# A nanobody against a Vibrio DUF1449 family protein

The target, a DUF1449 family protein from Vibrio, possibly just one domain: SFYSSSFLNQHLSSVFLMVSELVSIPVNFYLSLYISAKLLSPLAPLFDKSKAFAKVDFIGMKAKVHSSEVNSQRGEIIVHHNGSEFLLDARILESDAPIEYGNDVVIVSLNKQKKYYIINQ

The starting nanobody, numbered sequentially along its chain: QVQLQESGGGLVQAGGSLRLSCAVSGSGFRIAYADWYRQAPGKQRELVASLYRNGDTDYADSVKGRFTITRDNAKNTVYLQMNSLKPEDTAVYYCHALVSLRSSPDRLDPYWGQGTQVTVSS

In silico complex, binder last:
């Protein structure tokens, strides 16, 4: 029947349009993410603190605990060097007691892989 | 290999002075930090003075103004000058240093001396 053939063509066209829209949503989303990443890439070196850490030898220098504490899993210290202050990620050994804000410490090693310093009091 | 040897301890009357020496022997190392601890009988070991790589120093409140920590790089020796000694300063004094080998510049390893007795009589 003409109506059956026309109805099938209309439904096939609608399904094609719906599938086309469903595919375009993730394509547009990934394209937007890709474009955003490319626009932000030139700014990445501006925010890379790890390279500044590698150029200054902080080993053996005095630092002050800046976060509420430094423990084996988190913490930050401040080092004053050549008129500048450096905020560094720091940890203590798991066997050591946490060190509270404002205490003086010595920087004893650098974990280059995880980009933090080990400190001791 | 690195070894520490203290000297300069002994008996002194109150008000007197002593200079402790900590000779650091070995080659191929850098001393990045040194300090002195003391332990009186029946008490916990306490930090007395610290000397950081850049020359900064810290002192315990009980010795501030009387004790001075210094270093002679040519002799690889750390000193503790103790003036105006009090009976409360009687303790075994320990030298402690953090060093790196030139082959391992990113890590400091601790070394301790054997201790030297300081006795301050009234």
């Amino acid at each position: 029947s003409f109506y059956s053939s026309s109805f099938l063509n209309q439904h096939l066209s609608s399904v094609f349009l719906m599938v086309s829209e469903l595919v375009s949503i993730p394509v547009n989303f990934y394209l937007s993410l890709y474009i955003s990443a490319k626009l932000l890439s030139p700014l990445a070196p501006l925010f890379d603190k790890s390279k500044a850490f590698a150029k200054v030898d902080f080993i053996g220098m005095k630092a002050k605990v800046h976060s509420s504490e430094v423990n084996s899993q988190r913490g930050e210290i401040i080092v004053h060097h050549n008129g500048s202050e450096f905020l560094l990620d720091a940890r203590i050994l798991e066997s050591d007691a946490p060190i509270e804000y404002g205490n003086d410490v010595v920087i004893v090693s650098l974990n280059k892989q995880k980009k933090y310093y080990i400190i001791n009091q | 290999q690195v070894q520490l040897q203290e000297s300069g301890g002994g008996l002194v009357q109150a008000g007197g002075s002593l200079r402790l020496s900590c000779a650091v022997s070995g080659s191929g190392f850098r001393i990045a930090y040194a300090d002195w601890y003391r332990q009186a009988p029946g008490k916990q070991r306490e930090l007395v003075a610290s000397l950081y790589r850049n020359g900064d120093t810290d002192y315990a409140d009980s010795v501030k103004g009387r004790f001075t920590i210094t270093r002679d790089n040519a002799k690889n020796t750390v000193y503790l000058q103790m003036n105006s000694l009090k009976p409360e300063d009687t303790a075994v004094y320990y030298c402690h240093a953090l060093v790196s080998l030139r082959s391992s510049p990113d890590r400091l390893d601790p070394y301790w001396g054997q201790g030297t007795q300081v006795t301050v009589s009234s």

All the structures and binding changes we discuss come from computation, not experiment.

## CDR2 and the neighbouring loops

We begin with Arg53Gly, which is predicted to be damaging. In the binder's CDR2, Arg53 forms a salt bridge with target Asp57, hydrogen-bonds to the backbone of Asp57, Ile59 and Gly60, and lies against Gly60 and Met61. Glycine leaves no side chain to cover that stretch, and the mutant cannot be placed reliably.

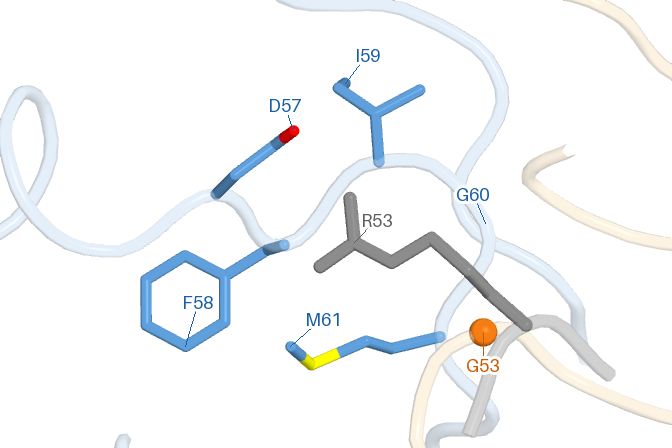
Arg53Gly beside target Asp57 to Met61, with the old side chain in gray, the new in orange and the target in blue. Only one of the repeated predictions is pictured each time, with dashes for its possible hydrogen bonds; the discussion ignores those that don't recur across predictions.

With Tyr33Met + Tyr52Asn, predicted affinity falls sharply. Binder Tyr33, in CDR1, rests on target Val106, while Tyr52, in CDR2, touches Val106 and Lys62. Losing these broad rings may leave the patch poorly covered, but the mutant's pose is uncertain and we cannot separate the mutations.

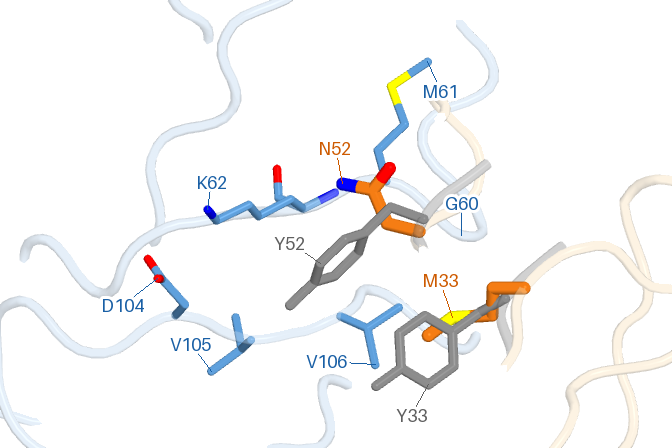
Tyr33Met + Tyr52Asn, overlaid on the earlier pose, near target Lys62 and Val106.

Asp58Met + Asp106Ile is predicted to be highly deleterious. Binder Asp58, in CDR2, pairs with target Lys62, though it also sits near the like-charged Asp104. Binder Asp106, in CDR3, pairs with target Lys112 and bonds to Leu110 through its backbone. Hydrophobic replacements cannot form salt bridges, which may be why no dependable pose emerges.

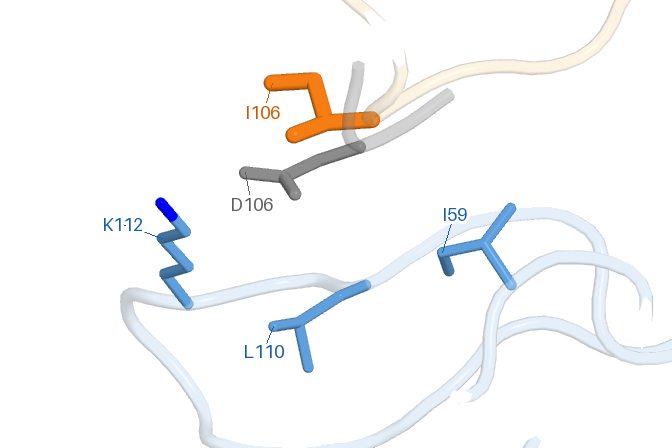
Asp106Ile with target Ile59, Leu110 and Lys112.

Arg53Tyr is expected to be a weaker binder. Its placement is unresolved, but a rigid ring plausibly cannot follow arginine's path along target Asp57 to Met61.

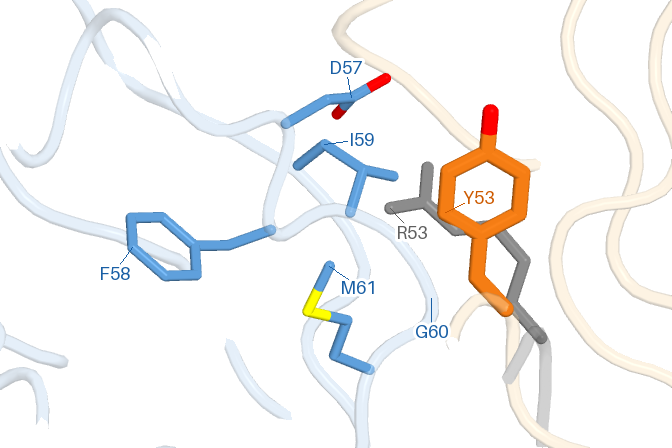
Arg53Tyr beside target Asp57 to Met61.

Tyr52Lys is predicted to be very harmful. It trades the ring lying against target Lys62 and Val106 for a flexible, positive chain. Lost packing and repulsion from Lys62 are both possible, though we have no trustworthy pose to check.

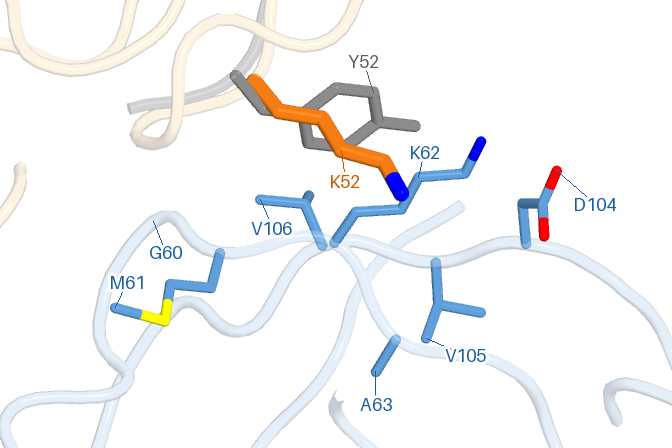
Tyr52Lys, overlaid on the earlier pose, near target Lys62 and Val106.

## The CDR3 backbone pairing and the CDR1–CDR2 face

Leu108Ser is predicted to be strongly advantageous. In CDR3, the binder's leucine touches target Ile59 and Val108 and pairs with Val108 backbone to backbone. Serine keeps that pairing and adds a hydrogen bond from its hydroxyl to the same backbone. Binder Ala32 now reaches target Ile59, and binder Tyr52 and Asn54 reach Met61, suggesting that the smaller residue lets the nanobody settle closer. This becomes the running best.

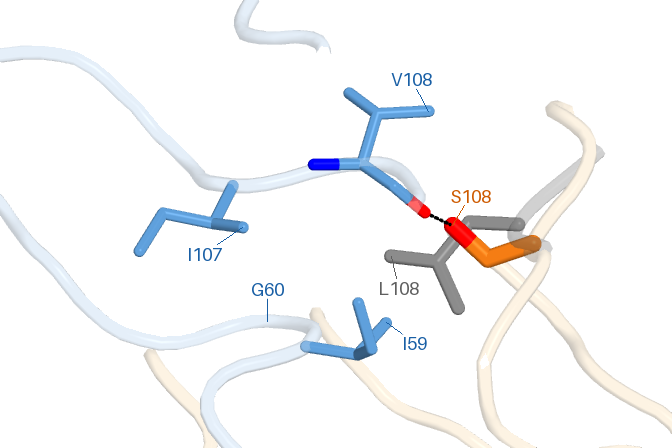
Leu108Ser with target Ile59, Gly60, Ile107 and Val108.

On that background, Gly28Ile + Asp56Leu is expected to be a much weaker binder. Binder Gly28, in CDR1, has no lasting target contact, and Asp56, in CDR2, lies against target Lys62. The mutant has no reliable pose, and these contacts do not explain so large a drop.

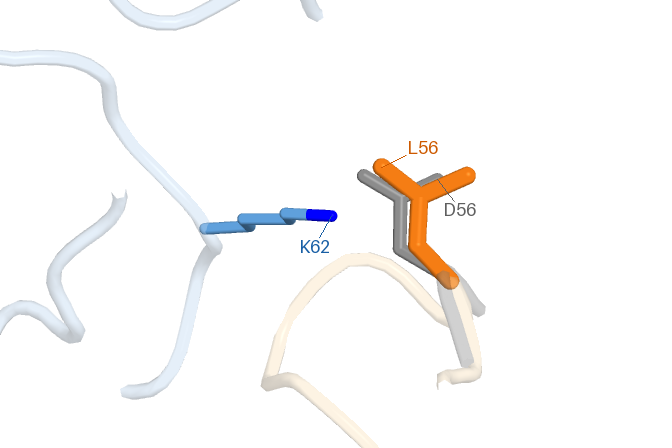
Asp56Leu, overlaid on the earlier pose, beside target Lys62.

Predicted affinity falls with Arg53Lys + Asp106Asn. The binder's new lysine reproduces arginine's salt bridge and hydrogen bonds. Asparagine keeps the backbone bond to target Leu110 but loses the salt bridge and packing with Lys112. That loss is the likelier cause, although neither mutation is tested alone.

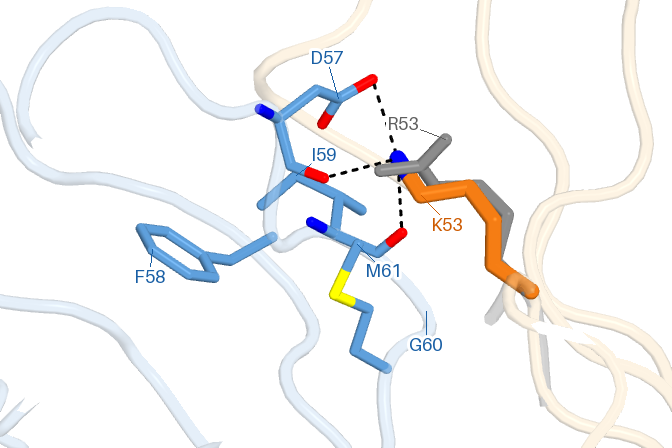
Arg53Lys beside target Asp57 to Met61.

Tyr33Lys + Asp56Leu is predicted to be beneficial. Binder Lys33 still touches target Val106, and Leu56 still touches Lys62, as their aliphatic carbons allow. Elsewhere, binder Asn54 gains hydrogen bonds to the backbone of target Lys62 and His80, while Arg53 gives up those to Asp57 and Ile59. A shift in how CDR2 sits may explain the gain, and both mutations enter the running best.

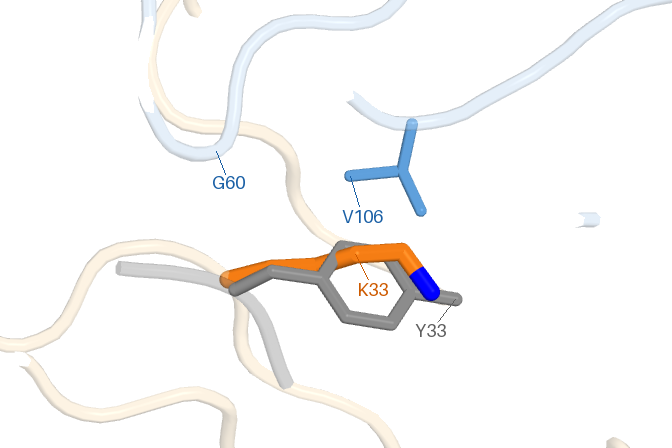
Tyr33Lys with target Gly60 and Val106.

Ser108Phe is predicted to be severely damaging. The ring touches target Val108, but the hydrogen bonds to that residue vanish, including the backbone pairing. Binder Arg53 recovers its bonds to the target's Asp57 and Ile59 backbone, yet binder Ala32 leaves Ile59, and Tyr52 and Arg53 leave Met61. The bulk seems to push the partners out of their close fit.

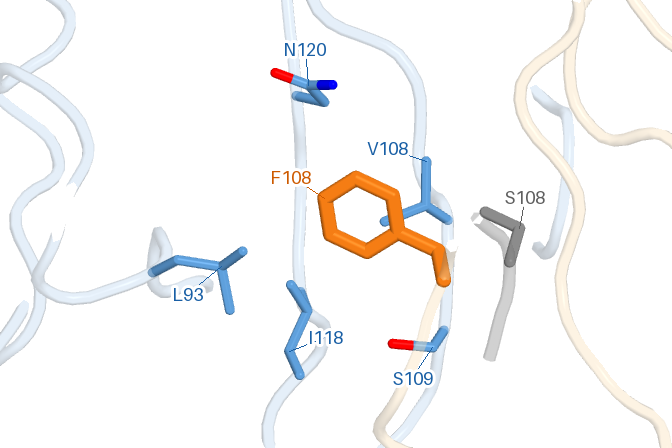
Ser108Phe, with the old binder overlaid on the new pose, near target Leu93, Val108, Ser109 and Ile118.

For Arg53Leu + Asp58Asn, predicted affinity drops steeply. Binder Leu53 keeps the backbone bond to target Gly60 and the packing against Gly60 and Met61, but cannot pair with Asp57. Binder Asn58 loses the salt bridge to Lys62 and makes no persistent contact. Either loss could contribute.

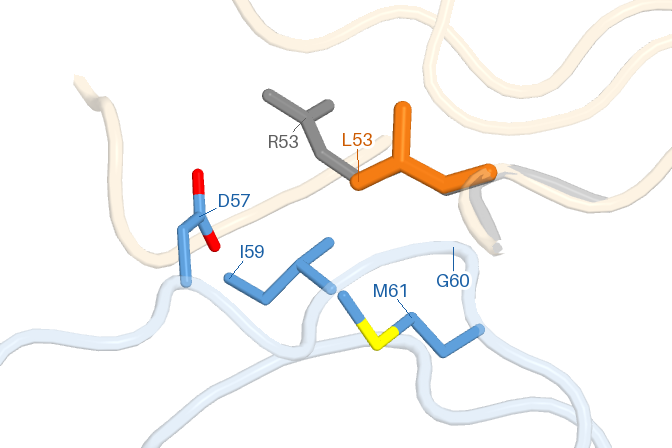
Arg53Leu with target Asp57, Ile59, Gly60 and Met61.

Asn54Ser + Ser108Asn is predicted to be very deleterious. Binder Asn54 touches target Met61 and bonds to the backbone of Lys62 and His80, which a shorter serine may not reach. At binder position 108, asparagine may be too large to bond to target Val108 as serine does. Both ideas are tentative, since the pose is unresolved.

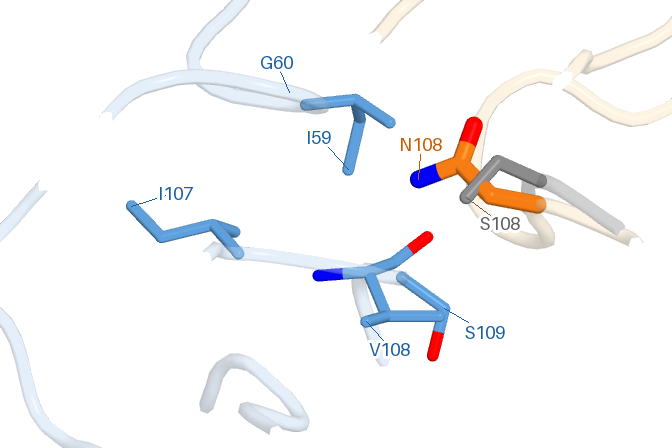
Ser108Asn, overlaid on the earlier pose, near target Ile59, Val108 and Ser109.

## The loops facing target Ile59 and Gly60

Gly28Ile + Ala32Gly is expected to be a stronger binder. Ile28, like the glycine before it, stays clear of the target. Trimming binder Ala32 exchanges its contact with target Ile59 for a faint brush with Gly60. Binder Arg30 now lies against Ile59, while Arg53 regains its bonds to the Asp57 and Ile59 backbone and leaves Met61. CDR1 may be fitting more comfortably, though we cannot credit either mutation alone, and the pair joins the running best.

Notice that Ile28 and Leu56, predicted to be harmful together earlier, are now both carried forward. Their effects appear to depend on their neighbours.

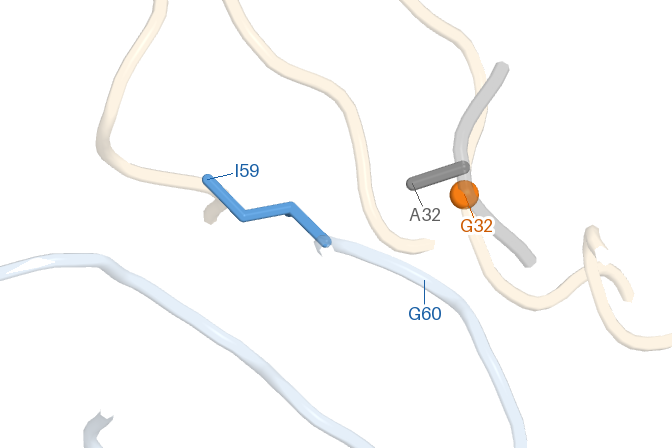
Ala32Gly with target Ile59 and Gly60.

Gly32Asn + Tyr52Thr is predicted to be extremely harmful. Binder Asn32 presses against target Ile59 and Gly60, while Thr52 keeps Lys62 but loses Met61 and Val106. Some packing appears elsewhere, but binder Arg30 leaves Ile59, Leu98 leaves Val106, and Asp58 loses its salt bridge to Lys62. Crowding at one site and a gap at the other plausibly unsettle the interface.

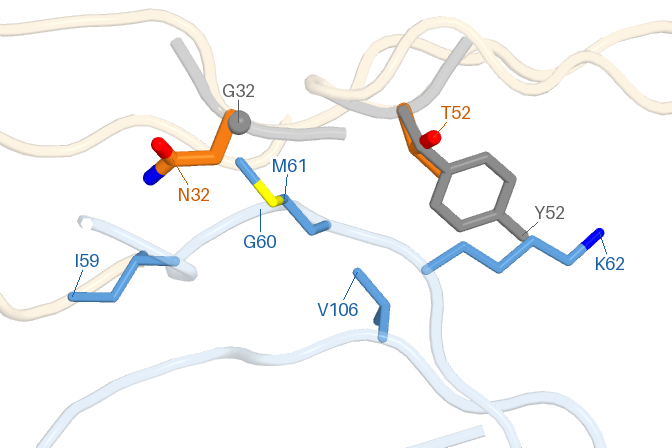
Gly32Asn + Tyr52Thr with target Ile59 to Lys62 and Val106.

Arg53Met is predicted to be neutral, so the running best keeps arginine. Methionine loses the salt bridge to target Asp57 and the bonds to the Asp57 and Ile59 backbone, but retains its interactions with Gly60 and adds contact with Met61. In this background, a long, flexible side chain apparently suffices without a charge.

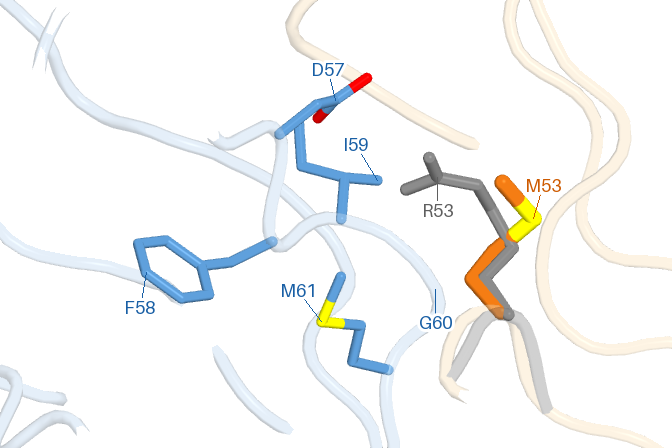
Arg53Met beside target Asp57 to Met61.

## What the target wants

The best design overall carries Gly28Ile + Ala32Gly + Tyr33Lys + Asp56Leu + Leu108Ser. Its interface is modelled with confidence, and it is expected to be a much stronger binder than the starting nanobody.

Its sequence: QVQLQESGGGLVQAGGSLRLSCAVSGSIFRIGKADWYRQAPGKQRELVASLYRNGLTDYADSVKGRFTITRDNAKNTVYLQMNSLKPEDTAVYYCHALVSLRSSPDRSDPYWGQGTQVTVSS

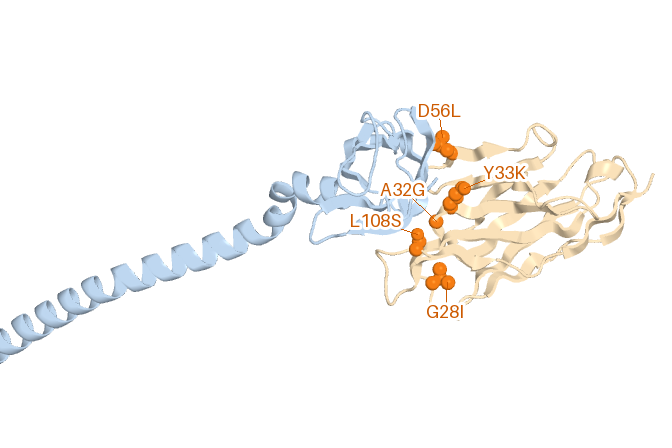
The final complex, with the target in pale blue, the binder in pale orange and side chains changed from the start as orange spheres.

The predictions favor a binder that closely follows the target's exposed backbone. At binder position 108 they prefer a small serine that bonds to target Val108, over bulky leucine or phenylalanine. At binder position 52 they favor tyrosine, spanning target Met61, Lys62 and Val106; every mutant replacing it fares much worse. Binder position 53 suits a long, flexible chain such as arginine or methionine along target Gly60, while glycine and tyrosine are best avoided.

The remaining preferences rest on paired mutations and are less certain. They favor keeping binder Asp58 and Asp106 charged opposite target Lys62 and Lys112, and Asn54 within reach of the target's Lys62 and His80 backbone. They also favor aliphatic contact from binder Lys33 to target Val106 and from Leu56 to Lys62, with minimal bulk at binder position 32, where the target's Ile59 and Gly60 come close.